Sequence variants of a nanobody against transketolase

The target is transketolase from Enterobacterales.

Target sequence (possibly a single domain): MKAIALYRAAIVTLREGDDIALVATGSTVHEIVDAAQMLADAGIQAKVVSVPSLRPCDTAALLAALKPCKAVITVEEHNVNGGVGSLVAEVLAEAGVGIPLKRLGDPGW

Starting nanobody, numbered sequentially along the chain: QLQLVESGGGLVQAGGSMRLSCAASRNVILTIWGWHRQAPGKQRELVAKIDLSGTYYADSVKGRFTISRDNTKNTVYLQMNSLKVEDTAVYYCAAEPYDVPDNYWGQGTQVTVSS

Structure prediction before any mutation:
Amino acid sequence: MKAIALYRAAIVTLREGDDIALVATGSTVHEIVDAAQMLADAGIQAKVVSVPSLRPCDTAALLAALKPCKAVITVEEHNVNGGVGSLVAEVLAEAGVGIPLKRLGDPGW
Amino acid sequence: QLQLVESGGGLVQAGGSMRLSCAASRNVILTIWGWHRQAPGKQRELVAKIDLSGTYYADSVKGRFTISRDNTKNTVYLQMNSLKVEDTAVYYCAAEPYDVPDNYWGQGTQVTVSS
């Protein structure tokens, strides 16, 4: 693996927490940073994870970041299919990790 | 567990405005909020949705309706402008919290738009 590709695959933990993980890519990262502060005011410690690249992605690091949390919320502006929510679902499922996942970004109910 | 109470409905003339409110009984910061409506003889349809990813509107209401939230009051709003007779329906607030599998619904509030 070239050094540039490995660097682009890295995930970024912006805030530590063990109650819930908030995961976003691209422009929605600031939304989850703001949400984490509101959750902290309500007594909920949210881990904030930015995934700058979906392909490639260091999925082992992603799993390690998410596994300690009690639930995962992914946030993306558009279709959740093929996005960060799909990646997280794949990572958790392939590892047999049964923590709840809620994917935000799909219009409709 | 989670109670949703709608308010703000009633009778309004076409071209008018109305604001619906939906108050939740507990903190719901990480929640998908929706407003749905059901006109007589029709299926319930999603009108507007808000969550951390943004807002979404049905084509029939784009530019006229605005969904917003006030997390300090656990309340979501639907501002309805330039109302049409076709907007007449029972409006329901809905919530899908991250920590439970169920969707929660309010009891509905009647909006009647007269010419």

All structures and binding outcomes here are computational predictions, and none is measured experimentally.

Step 1. Binder Leu52 to Ile, in CDR2, makes computed binding go down. Leu52 rests against target Ala35, Val75 and Leu104, a nonpolar patch spanning helix and strands, whereas the variant cannot be placed reliably. Both side chains are hydrophobic, so shape probably matters in this setting. The starting design remains the parent.

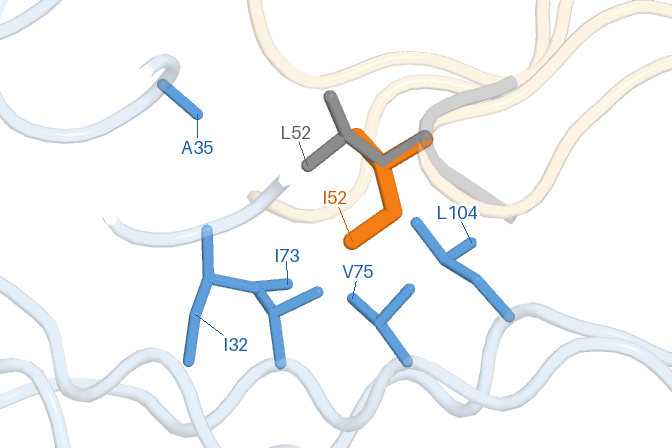
Leu52 to Ile near target Ala35, Val75 and Leu104, overlaid on the parent's pose, with the old side chain gray, the new one orange and target residues blue. Here and below, any dashes link polar atoms that lie close in one sampled model; the description keeps to bonds found in a majority of the models.

Step 2. With Asp51 to Phe in CDR2 and Asn103 to Met in CDR3, the modelled interface deteriorates. In the parent, Asp51 lies against target Leu104 and Asn103 grazes target Trp109; the variant has no well-defined binding position. The aromatic ring may crowd the strand, but the two edits cannot be separated. Neither is kept.

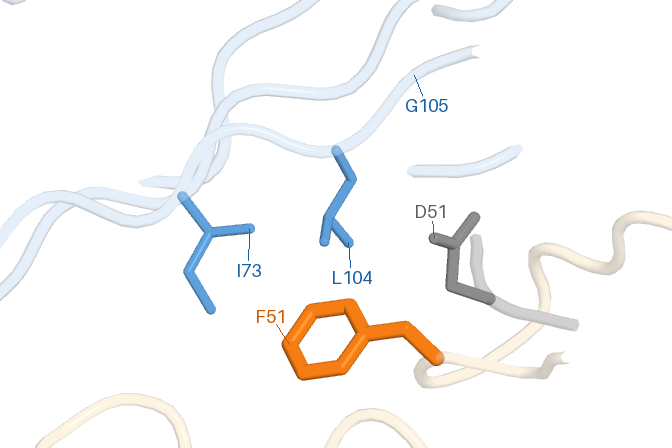
Asp51 to Phe beside target Ile73, Leu104 and Gly105.

Step 3. Leu52 to Ile together with Ser53 to Val, both in CDR2, is predicted to be tolerated, with little net change. Ile52 keeps target Ala35 and Leu104 and exchanges Val75 for Met38 and Ile73. Binder residue 53 moves from target Leu104 to Glu31 and Val75. Comparison with step 1 suggests that valine offsets the cost of isoleucine, perhaps by covering Val75. The parent is unchanged.

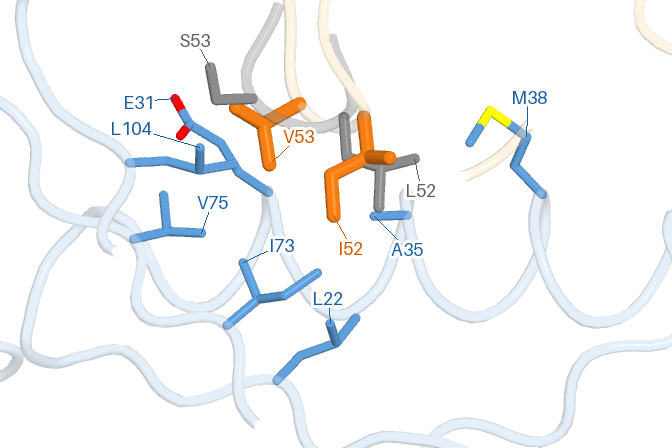
Leu52 to Ile and Ser53 to Val near target Glu31, Ala35, Met38 and Val75, overlaid on the variant's pose.

Step 4. Trp33 to Val in CDR1 and Ser53 to Val make computed binding go up. Trp33 only brushes target Trp109, and Val33 has no consistent partner. Val53 again replaces the serine's contact on target Leu104 with packing against Glu31 and Val75, while binder Leu52 leaves Val75 and Leu104 and gains Leu39. A small nonpolar side chain plausibly suits Val75 better than a hydroxyl does, though either edit may contribute. Both enter the new parent.

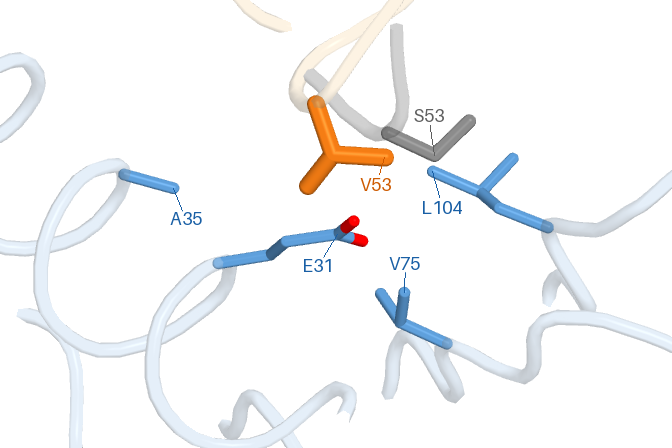
Ser53 to Val near target Glu31, Val75 and Leu104, overlaid on the variant's pose.

Step 5. Combining Leu52 to Phe with Val53 to Leu is predicted to be severely damaging. In the parent, Leu52 fits among target Leu22, Ala35, Met38 and Leu39, and Val53 meets Glu31 and Val75. No dependable pose emerges for the variant. Both replacements are nonpolar but larger, which suggests limited room beside the helix. The parent stays.

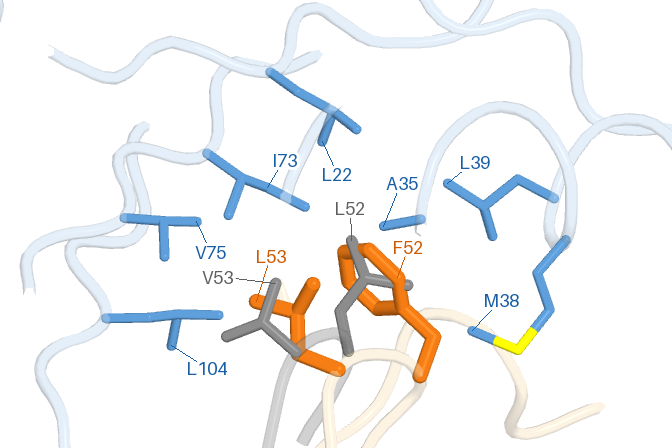
Leu52 to Phe and Val53 to Leu among target Leu22, Ala35, Met38, Leu39 and Val75.

Step 6. After Ile29 to Glu in CDR1 and Asp51 to Phe, computed binding goes down sharply. The parent's Ile29 covers target Met38 and Leu39 and its Asp51 meets Leu104, but the variant's placement is uncertain. A carboxylate against the nonpolar helix face would be costly to desolvate, although Phe51 may share the blame. Both edits are dropped.

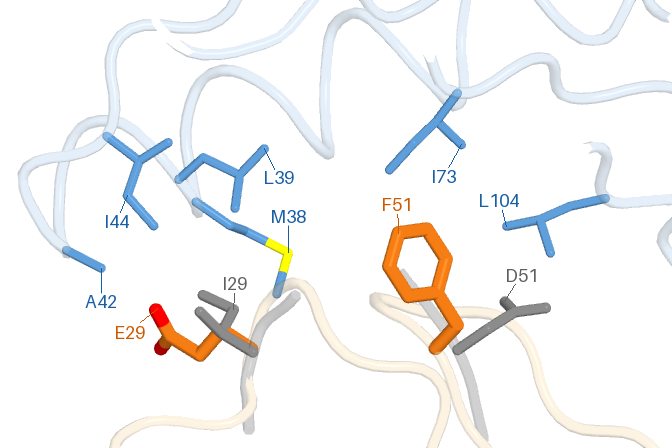
Ile29 to Glu and Asp51 to Phe with target Met38, Leu39 and Leu104.

Step 7. With Leu52 to Lys and, in CDR3, Glu96 to Arg, the modelled interface deteriorates greatly. Leu52 occupies the hydrophobic patch around target Ala35, and Glu96 forms a salt bridge with target Lys102. The variant lacks a credible pose, possibly because it both buries a charge and sets two positive groups together. The parent is retained.

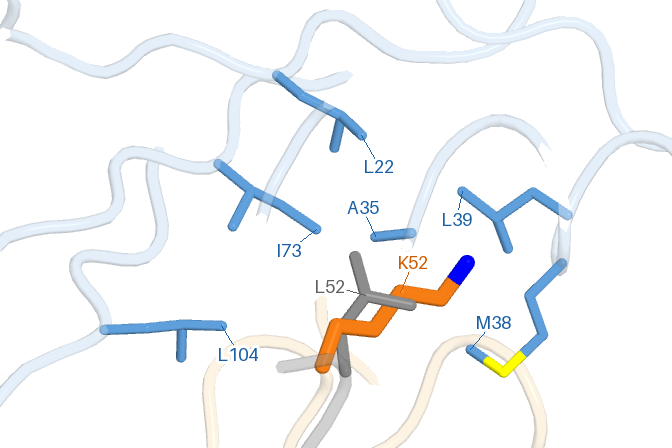
Leu52 to Lys near target Leu22, Ala35, Met38 and Leu39, overlaid on the parent's pose.

Step 8. Leu30 to Phe, in CDR1, leaves computed binding about the same. The ring keeps the leucine's contacts with target Ile20 and Ile44 but loses Leu39. Binder Ile29 also releases target Met38, and Val53 releases Glu31. This site appears to accept a larger hydrophobic group without benefiting from it, and the parent keeps Leu30.

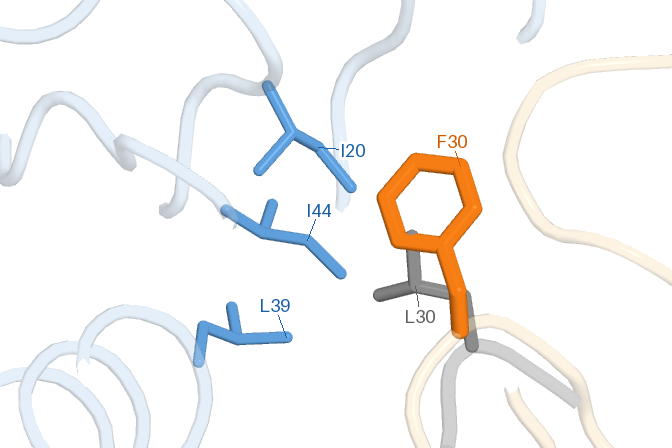
Leu30 to Phe beside target Ile20, Leu39 and Ile44.

Step 9. The pairing of Ile29 to Asp and Glu96 to Asp is predicted to be highly damaging. The original residues contact target Met38 and Leu39, and Lys102, respectively; the new contacts cannot be assigned with confidence. Asp29 would bring charge to a nonpolar surface, and the shorter Asp96 may struggle to reach the lysine. Neither is carried forward.

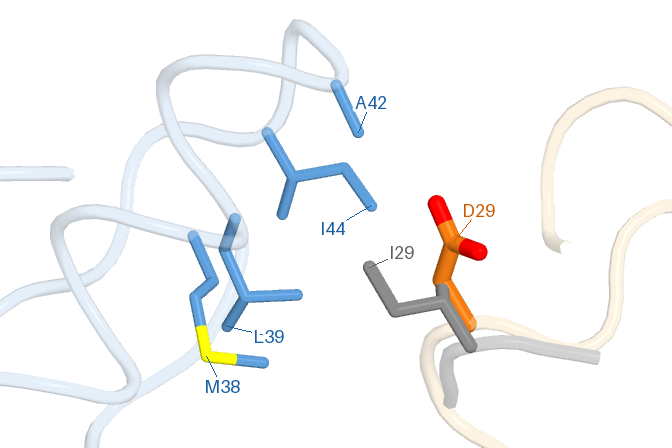
Ile29 to Asp near target Met38, Leu39, Ala42 and Ile44.

Step 10. Leu30 to Thr with Leu52 to Glu sends computed binding far down. The two leucines cover adjoining nonpolar surfaces, including target Ile20, Leu22, Leu39 and Ile44, and without them the model finds no convincing arrangement. Loss of hydrophobic burial is a likely cause. The parent stands.

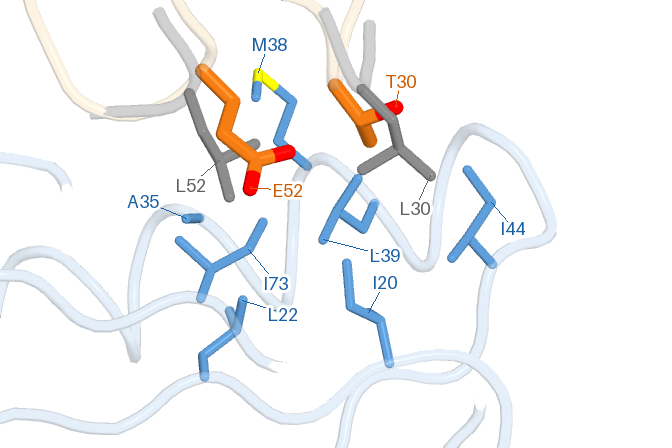
Leu30 to Thr and Leu52 to Glu near target Ile20, Leu22, Leu39 and Ile44, overlaid on the parent's pose.

Step 11. With binder Ile32 to Leu in CDR1 and Tyr98 to Lys in CDR3, the modelled interface deteriorates severely. Both parent residues lie on target Lys102 and Leu104, and Tyr98 also reaches Ile73. The variant's position is unresolved. Replacing a broad ring with a positive charge near Lys102 may be responsible, though the leucine's effect is not isolated. Both edits are discarded.

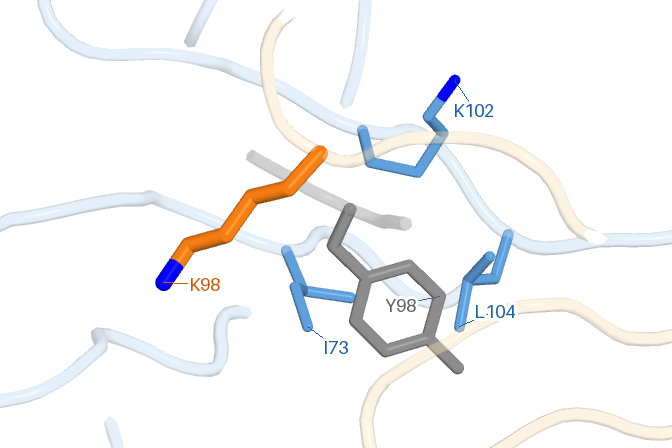
Tyr98 to Lys near target Ile73, Lys102 and Leu104, overlaid on the parent's pose.

Step 12. Asp51 to Lys plus Glu96 to Tyr is predicted to be damaging. Residue 51 leaves target Leu104 and only skims Gly105. Tyr96 lies against target Lys102, Asp106 and Pro107 but cannot form the salt bridge. The binder shifts, and its Tyr56 loses Pro107. The new packing apparently fails to repay these losses, and the parent is unchanged.

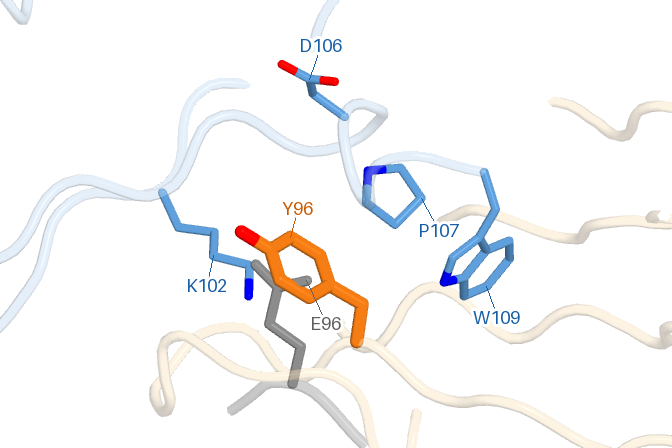
Glu96 to Tyr with target Lys102, Asp106, Pro107 and Trp109.

Step 13. With Val100 to Ser and Asn103 to Ile, both in CDR3, the modelled interface improves. Neither original residue has a stable target contact. Ser100 makes a backbone hydrogen bond to target Lys102, and Ile103 lightly touches Trp109. Binder Ala94 and Glu96 now pack against that tryptophan, with Glu96 also hydrogen bonding to it. The gain may therefore reflect a better-seated loop more than the new side chains themselves. This variant becomes the parent.

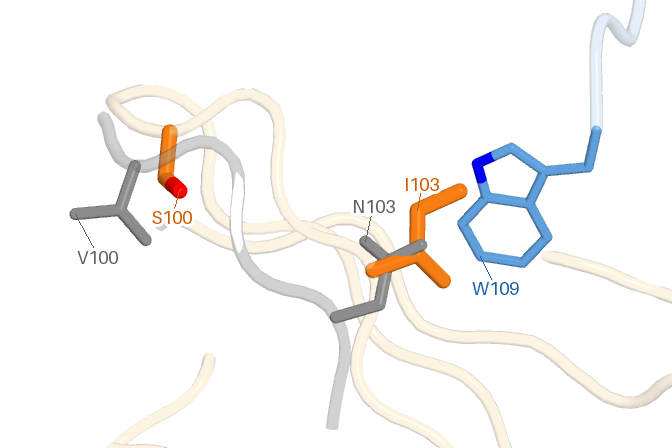
Val100 to Ser and Asn103 to Ile with target Trp109.

Step 14. Leu52 to Ile on this parent is predicted to be advantageous. Isoleucine retains target Leu22 and Ala35, gives up Leu39, and adds Met38, Ile73 and Leu104, bridging helix and strands. Binder Leu30 gains target Ile20, and Tyr98 moves from Lys102 and Leu104 to Ile20 and Ala71. The contrast with step 1 shows that this edit depends on its surroundings, probably including Val53, as step 3 suggests. Ile52 joins the parent.

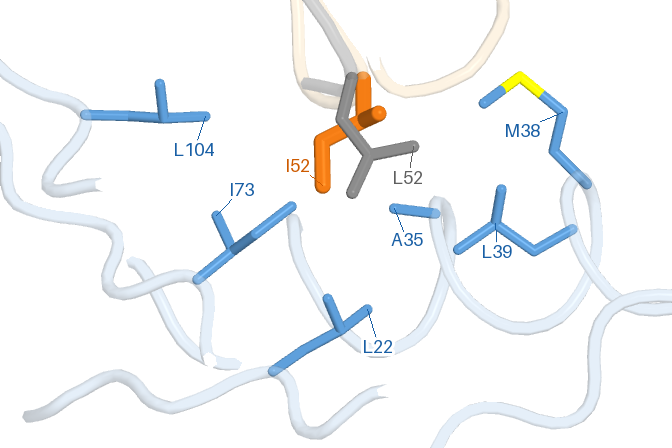
Leu52 to Ile among target Leu22, Ala35, Met38, Leu39, Ile73 and Leu104.

Step 15. Val33 to His and Asp51 to Phe make computed binding go down steeply. His33, like the valine, only grazes target Trp109, while Phe51 adds Val75 to the existing Leu104 contact. The pose changes, and binder Leu30 leaves target Ile20, Leu39 and Ile44 for Leu22 and Ala35. The added bulk may displace CDR1 from its site. Neither edit is kept.

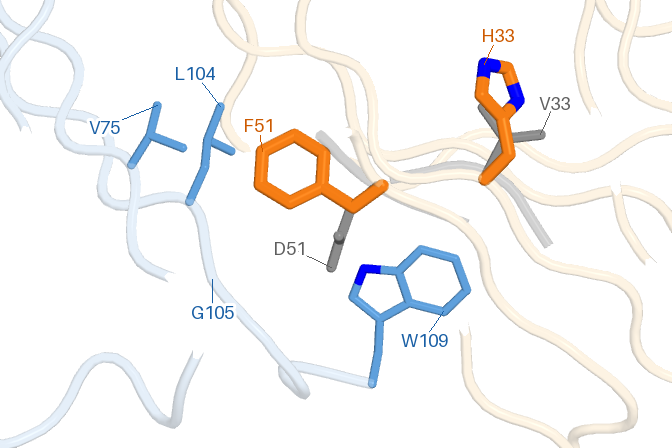
Val33 to His and Asp51 to Phe near target Val75, Leu104 and Trp109, overlaid on the variant's pose.

Step 16. After Ile29 to Val and, in CDR3, Asp99 to Tyr, the modelled interface deteriorates greatly. Val29 meets target Ala42 and Ile44 instead of Met38 and Leu39, and Tyr99 scarcely reaches target Pro100, against which the aspartate packs. Binder Tyr98 trades target Ile20 and Ala71 for Lys102. Position 29 may need length as well as hydrophobicity, but either edit could cause the decline. The parent stays.

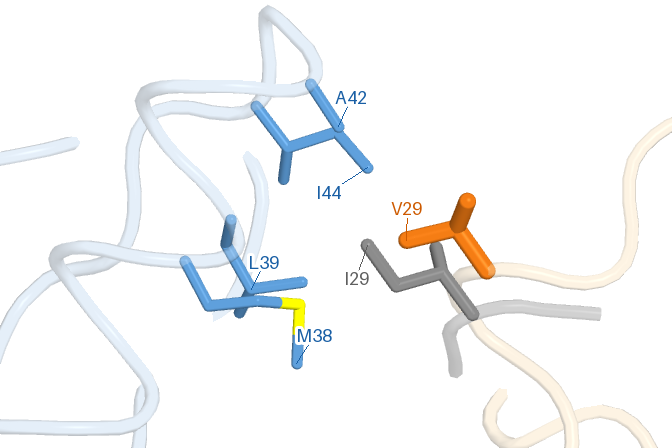
Ile29 to Val beside target Met38, Leu39, Ala42 and Ile44.

Step 17. Asp51 to Thr with Pro97 to Leu in CDR3 is predicted to be strongly damaging. The contact of residue 51 with target Leu104 becomes marginal, and that of residue 97 with Lys102 remains so. Binder Ala94 and Glu96 both lose their packing on target Trp109. Proline may help hold the loop in shape, though the threonine could also matter. The parent is retained.

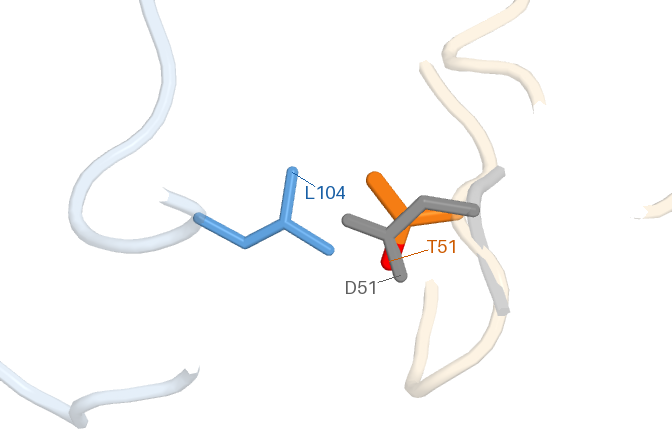
Asp51 to Thr beside target Leu104.

Step 18. With Val53 to Ile and Ile103 to Glu, computed binding goes down by a large margin. Ile53 keeps target Glu31 and Val75, while residue 103 loses its faint contact with Trp109. Binder Lys49 loses a hydrogen bond to the backbone of target Pro107, Ile52 loses Leu104, and Tyr98 loses Ala71 while gaining Lys102. Contacts at the edited positions do not explain so large a drop. Neither edit is carried forward.

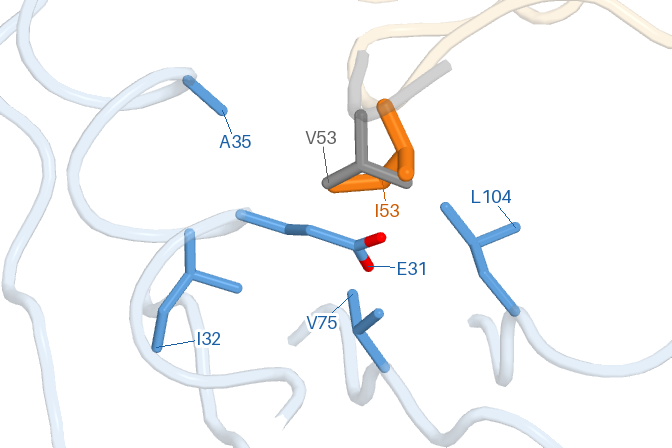
Val53 to Ile near target Glu31, Ala35 and Val75.

The best design overall is that of step 14, with computed binding far above the start. It carries Trp33 to Val, Leu52 to Ile, Ser53 to Val, Val100 to Ser and Asn103 to Ile.

Final sequence: QLQLVESGGGLVQAGGSMRLSCAASRNVILTIVGWHRQAPGKQRELVAKIDIVGTYYADSVKGRFTISRDNTKNTVYLQMNSLKVEDTAVYYCAAEPYDSPDIYWGQGTQVTVSS

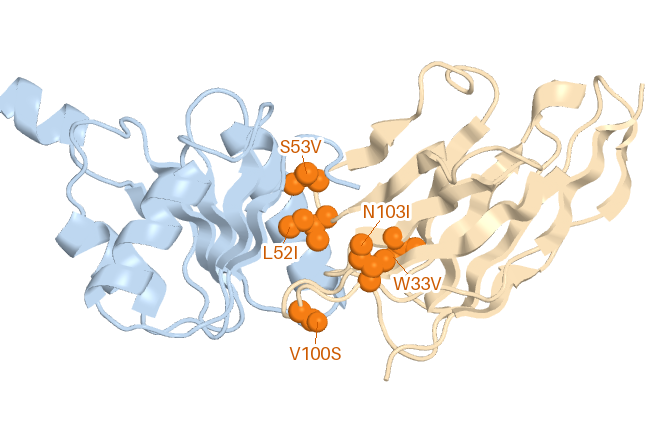
The final complex, with the target pale blue, the binder pale orange and side chains that differ from the start as orange spheres.

The predictions favor closely fitted nonpolar side chains across the target's helix and neighbouring strands. Binder Ile29 covers target Met38 and Leu39, and Leu30 covers Ile20, Leu39 and Ile44, with phenylalanine tolerated at position 30. Ile52 bridges helix and strands and is favored only in a background that includes Val53, which packs against target Glu31 and Val75. The ring of Tyr98 lies over target Ile20, Ala71 and Ile73.

Around target Lys102 and the Pro107 to Trp109 loop, the predictions favor specific polar contacts: a salt bridge from Glu96 and a backbone hydrogen bond from Ser100 to Lys102, and a hydrogen bond from Lys49 to the Pro107 backbone. Binder Ile32, Ala94 and Glu96, with framework His36 and Leu46, surround target Trp109.

They disfavor charge at binder positions 29 and 52, extra bulk at 52 and 53, and replacement of Asp51, Glu96, Pro97 or Tyr98. These cautions all rest on paired edits, so the share of each position remains uncertain.